# Substitutions at a nanobody interface with a bacterial NAD(P)H-binding protein

The target is a bacterial NAD(P)H-binding protein, or possibly one domain of it, with the sequence: MWHVVWCHHKSIIKAMKELGVCRLIDWATPSVHYSKDARSLITIVPGILAGIAFPKAKKEIIAIADAIQSGNLDWTIVRFLAPKDTPYTGKVKVGFGDKKMSFNIAREDIAAFMVKQVESSEYMHSMPIIGS

The binder is a nanobody (VHH) with the starting sequence: QVQLVESGGRLVQTGGSLRLSCAASGDTFNIYVMGWFRQAPGKEREFVAAIFWKGGSAYYADSVAGRFTISRDNAKNTVALQMNSLKPEDTAIYYCAALLLYSDGEDEDYWGQGTQVTVSS

Numbering runs sequentially along each chain and follows no antibody scheme. The target site has two parts. One is a hydrophobic helical face formed by Leu41, Ile42, Ile44, Val45, Ile48 and Leu49, preceded by Arg39 and Ser40. The other is the stretch from Lys100 to Asn104, mostly loop, which offers hydrogen-bonding partners.

Each trial alters the parent, meaning the best binder so far, and is compared with it. All structures and outcomes are computational predictions, unconfirmed by experiment.

Trial 1. Met34Trp, in CDR1, is expected to reduce affinity. Methionine only grazes target Leu41, and with tryptophan the complex cannot be modelled reliably. This position usually faces the core of a nanobody, so the large indole may disturb the fold beneath the binding surface.

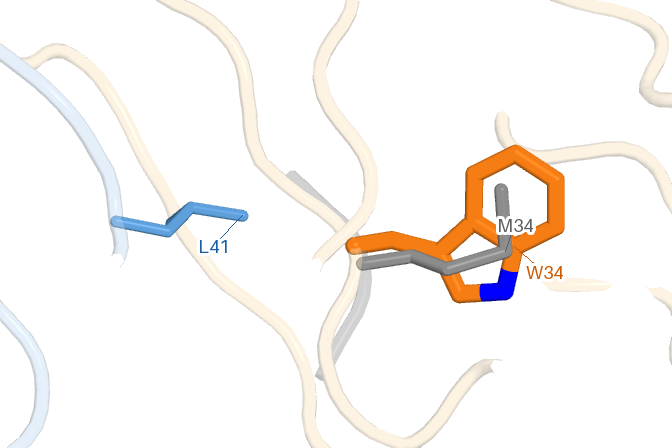
Met34Trp beside target Leu41, with the old side chain in gray, the new one in orange and the target in blue. In every panel, a dashed line is a polar contact in that particular model; only those that persist from model to model count as bonds in the text.

Trial 2. Gly105Ile, in CDR3, is expected to reduce affinity. Glycine forms a main-chain hydrogen bond with target Phe103. Isoleucine gives this up to rest against target Ser102 and Asn104, while binder Leu99 loses contact with target Ile42. A β-branched residue probably restricts the backbone shape that suits this pairing.

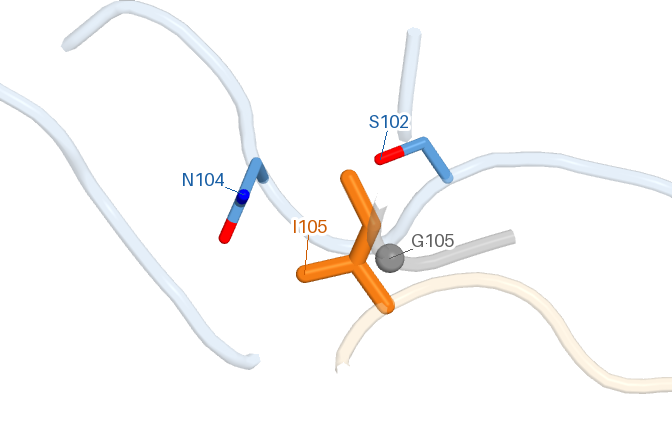
Gly105Ile with target Ser102 and Asn104.

Trial 3. Leu99Phe, in CDR3, is expected to reduce affinity sharply. Leucine lies against Leu41, Ile42 and Val45 of the target helix, whereas the variant has no dependable binding geometry. Both side chains are hydrophobic, which suggests that the larger, rigid ring fits this space poorly.

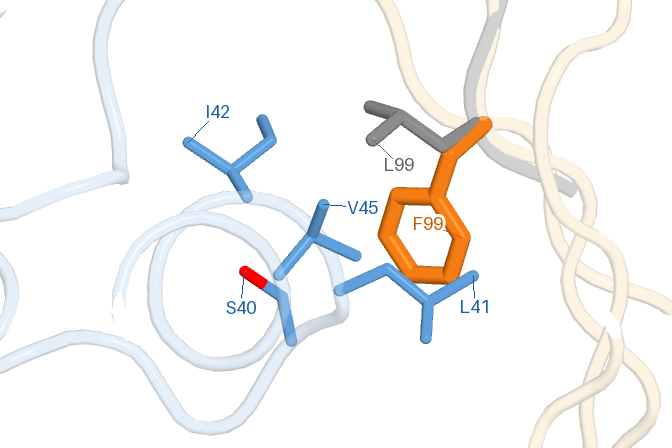
Leu99Phe, superimposed on the parent's pose, with target Ser40, Leu41, Ile42 and Val45.

Trial 4. Ala58Thr/Asp107Phe/Asp109Glu is expected to enhance affinity and becomes the parent. In CDR3, Asp107 hardly reaches the target, but Phe107 packs against target Phe103 and forms a main-chain hydrogen bond with target Met101. Asp109 contacts only target Ile42, while the longer glutamate also meets target Ser40 and Leu41, hydrogen bonding to the serine and to the leucine backbone. Position 58, in CDR2, makes no stable contact in either form, and binder Arg45 stops packing against target Arg39. The new CDR3 contacts plausibly explain the gain, although no substitution is isolated.

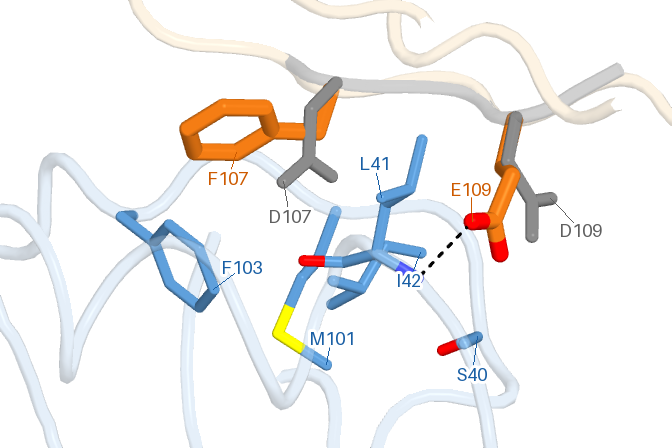
Asp107Phe/Asp109Glu with target Ser40, Leu41, Ile42, Met101 and Phe103.

Trial 5. Gly105His is expected to leave affinity about unchanged, so the parent is kept. Histidine preserves the main-chain bond to target Phe103, packs against target Ala82 and Phe103, and hydrogen bonds to target Asn104. Losses nearby may offset these gains: binder Glu106 gives up its packing and salt bridge with target Lys100, and binder Phe107 its bond to target Met101.

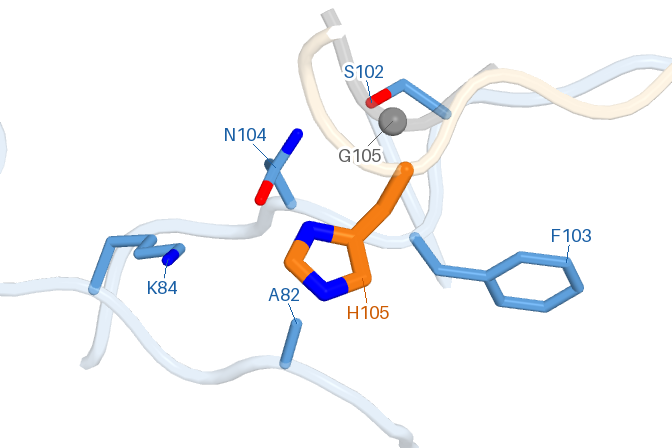
Gly105His with target Ala82, Lys84, Ser102, Phe103 and Asn104.

Trial 6. Leu101Gly, in CDR3, is expected to enhance affinity and is carried forward. Neither residue engages the target consistently. The binder even loses hydrogen bonds from Gly105 to target Ser102 and from Phe107 to target Met101, along with the packing of Glu106 against target Lys100. The contacts do not explain the gain, though glycine may let the loop bend with less strain.

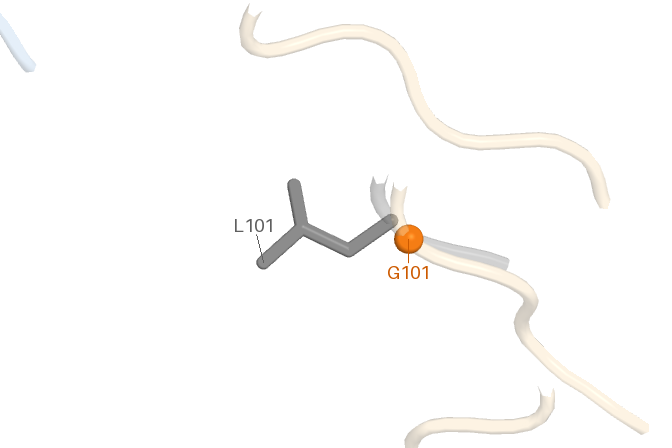
Leu101Gly, with no target residue near enough to be drawn.

Trial 7. Gly35His/Phe52Tyr/Tyr59Phe is expected to reduce affinity greatly. In the parent, Gly35 of CDR1 just brushes target Leu41. In CDR2, Phe52 covers target Val45, Ile48 and Leu49, and Tyr59 also meets Ile48. The variant cannot be placed with confidence. Histidine may crowd the helix, or the new hydroxyl at position 52 may sit badly on a nonpolar surface, but the causes cannot be separated.

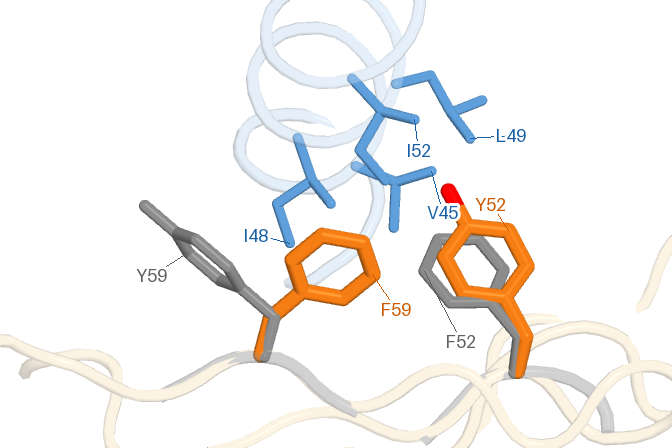
Phe52Tyr/Tyr59Phe, superimposed on the parent's pose, with target Val45, Ile48, Leu49 and Ile52.

Trial 8. Glu109Asp, a reversion in CDR3, is expected to have little effect on affinity, and glutamate stays. The shorter aspartate loses the hydrogen bonds and packing with target Ser40 and Leu41, keeping only a marginal contact with the serine. These interactions therefore seem dispensable in this parent, which points indirectly to Phe107 as a contributor in trial 4.

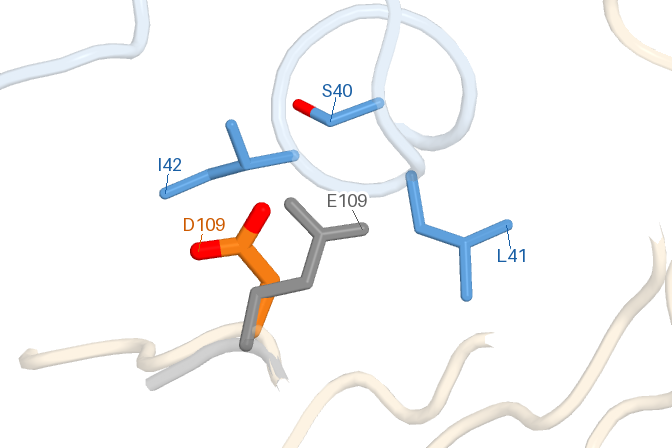
Glu109Asp with target Ser40, Leu41 and Ile42.

Trial 9. Together, Val33Ile/Gly105Ala/Phe107Leu are expected to reduce affinity substantially. In CDR1, residue 33 keeps target Val45 but loses Leu41. In CDR3, residue 107 keeps target Phe103 but loses Ile42, while Ala105 retains the main-chain bond. Binder Phe52 also parts from target Val45. New packing of binder Glu106 and Glu109 against target Lys100 and Ile42, respectively, apparently cannot replace this hydrophobic coverage, although no single substitution can be blamed.

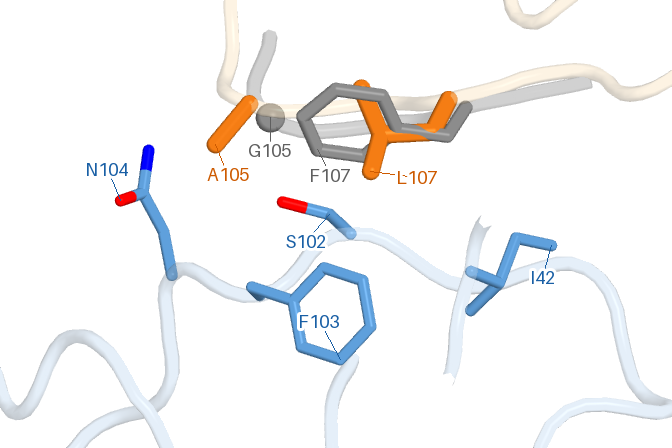
Gly105Ala/Phe107Leu with target Ile42, Ser102, Phe103 and Asn104.

Trial 10. Phe52Trp/Tyr59Leu/Ala98Phe is expected to reduce affinity by a wide margin. Trp52 reaches only target Ile48, giving up Val45 and Leu49. Leu59 keeps the contact with target Ile48, and residue 98 of CDR3 remains at the fringe of target Leu41. Lost helix packing at position 52 is the most visible explanation, but the other substitutions may contribute.

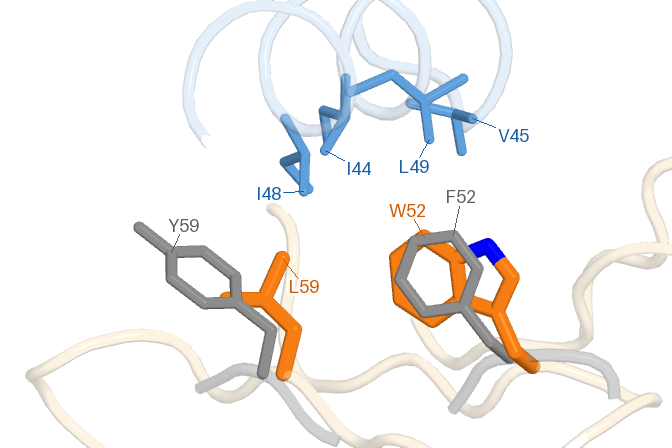
Phe52Trp/Tyr59Leu with target Ile44, Val45, Ile48 and Leu49.

Trial 11. With Tyr59Arg, in CDR2, affinity is expected to stay much the same, and tyrosine is retained. Both residues rest on target Ile48. The aliphatic stem of arginine can probably stand in for the ring at this edge of the site.

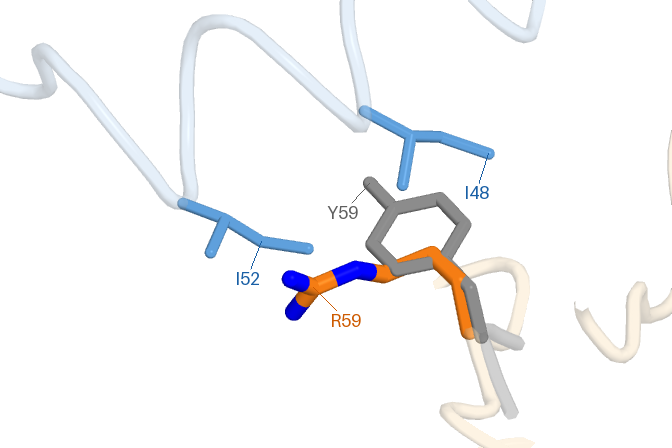
Tyr59Arg with target Ile48 and Ile52.

Trial 12. Phe52Leu/Tyr59Trp/Leu99Phe is expected to reduce affinity severely. All three original residues lie against the target helix, between Leu41 and Leu49, and no reliable complex emerges once they are replaced. Leu99Phe alone causes a large predicted loss in trial 3 and could suffice here, so little can be concluded about the other two.

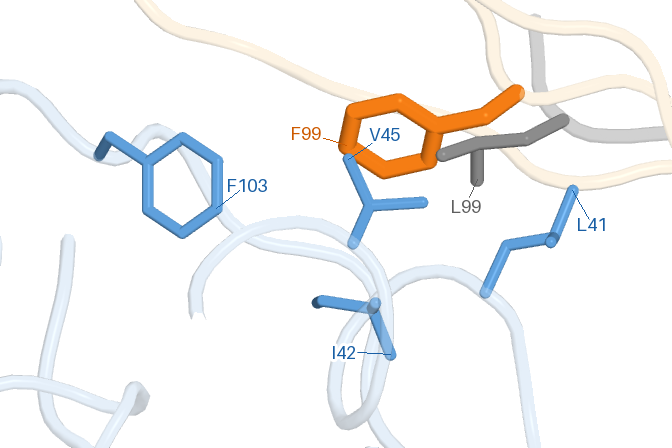
Leu99Phe with target Leu41, Ile42, Val45 and Phe103.

Trial 13. Gly35Leu, in CDR1, is expected to reduce affinity. Leucine packs against target Leu41, which glycine scarcely reaches, and binder Tyr32, Phe47 and Phe52 gain contacts with target Leu49, Ile48 and Ile52, respectively. However, binder Val33 loses target Leu41, and binder Phe37 loses target Arg39 and Ser40. The added bulk seems to shift the interface along the helix into a less favorable fit.

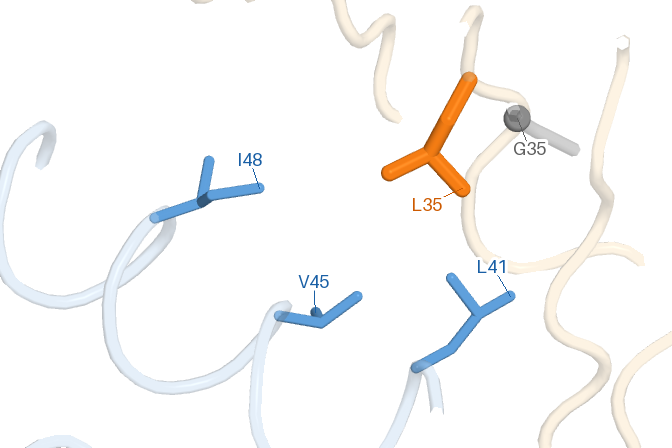
Gly35Leu with target Leu41, Val45 and Ile48.

Trial 14. Gly105Val is expected to reduce affinity. Valine keeps the main-chain bond to target Phe103 and adds packing against target Phe103 and Asn104, but neighboring binder Asp104 loses its backbone hydrogen bonds to target Ser102 and Asn104. Since isoleucine is also disfavored and histidine is tolerated, β-branching is a likelier cause than size.

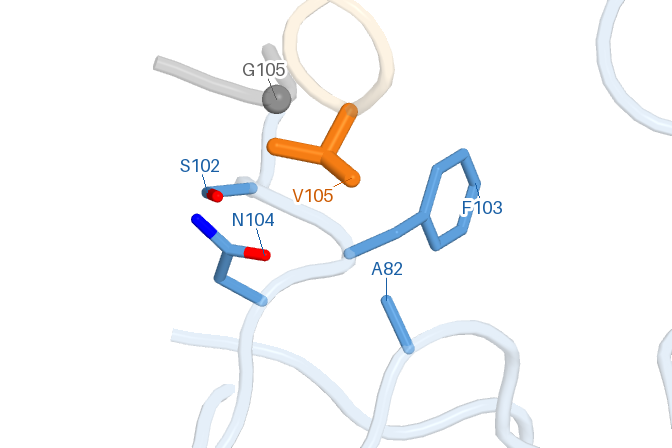
Gly105Val with target Ala82, Ser102, Phe103 and Asn104.

Trial 15. Leu99Ser is expected to reduce affinity greatly. The small, polar serine reaches target Leu41 but no longer Ile42 or Val45. Binder Glu109 picks up contact with target Ile42, apparently without compensating. Taken with trial 3, this suggests that position 99 needs a nonpolar side chain of closely matched size.

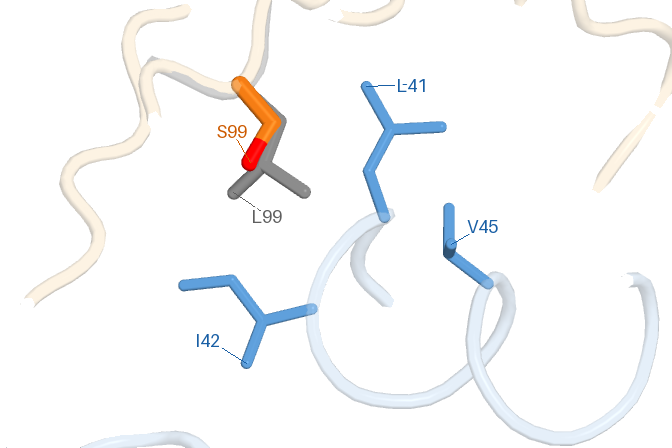
Leu99Ser with target Leu41, Ile42 and Val45.

Trial 16. For Glu106Arg, in CDR3, no appreciable change in affinity is expected, and the parent stands. Either residue lies against target Ser102. Glutamate has no salt bridge in this parent, which may be why reversing the charge matters little.

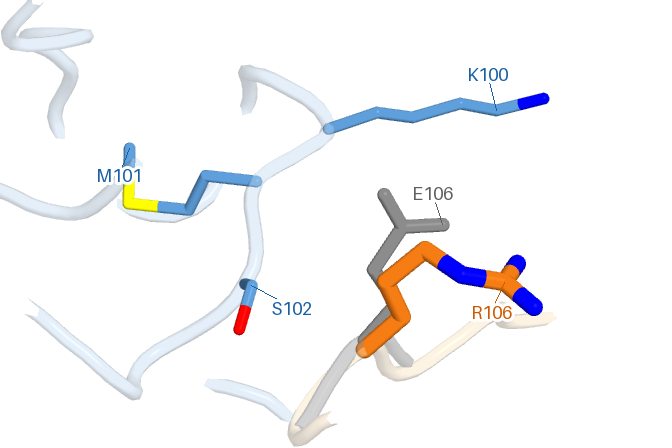
Glu106Arg with target Lys100, Met101 and Ser102.

The best design carries Ala58Thr/Leu101Gly/Asp107Phe/Asp109Glu, from trials 4 and 6, which together are expected to enhance affinity greatly over the start. Its complex is predicted with confidence, and its sequence is: QVQLVESGGRLVQTGGSLRLSCAASGDTFNIYVMGWFRQAPGKEREFVAAIFWKGGSTYYADSVAGRFTISRDNAKNTVALQMNSLKPEDTAIYYCAALLGYSDGEFEEYWGQGTQVTVSS

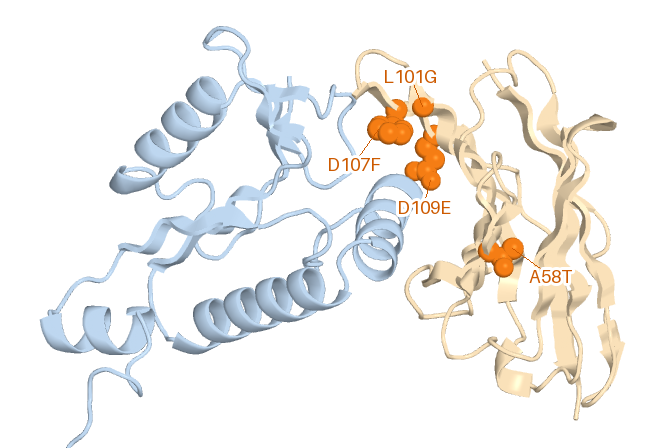
The final complex, with the target in pale blue, the binder in pale orange and the side chains that differ from the start as orange spheres.

The predictions favor a closely fitted hydrophobic surface against the target helix, built around binder Leu99, Phe52 and Val33 and flanked by Ala97 and framework Phe37, Phe47 and Trp111. Binder Glu44 and Arg45 add polar contacts with target Arg39. The evidence is firmest for leucine at 99, since positions 33 and 52 change only in combinations. Against the target loop, the favored CDR3 forms backbone hydrogen bonds through Asp104 and Gly105, has glycine at 101, and uses the ring of Phe107 to bridge target Ile42 and Phe103. Binder positions 59, 106 and 109 appear more permissive. The predictions disfavor tryptophan at 34, added bulk at 35, β-branching at 105, and either an aromatic or a small polar side chain at 99.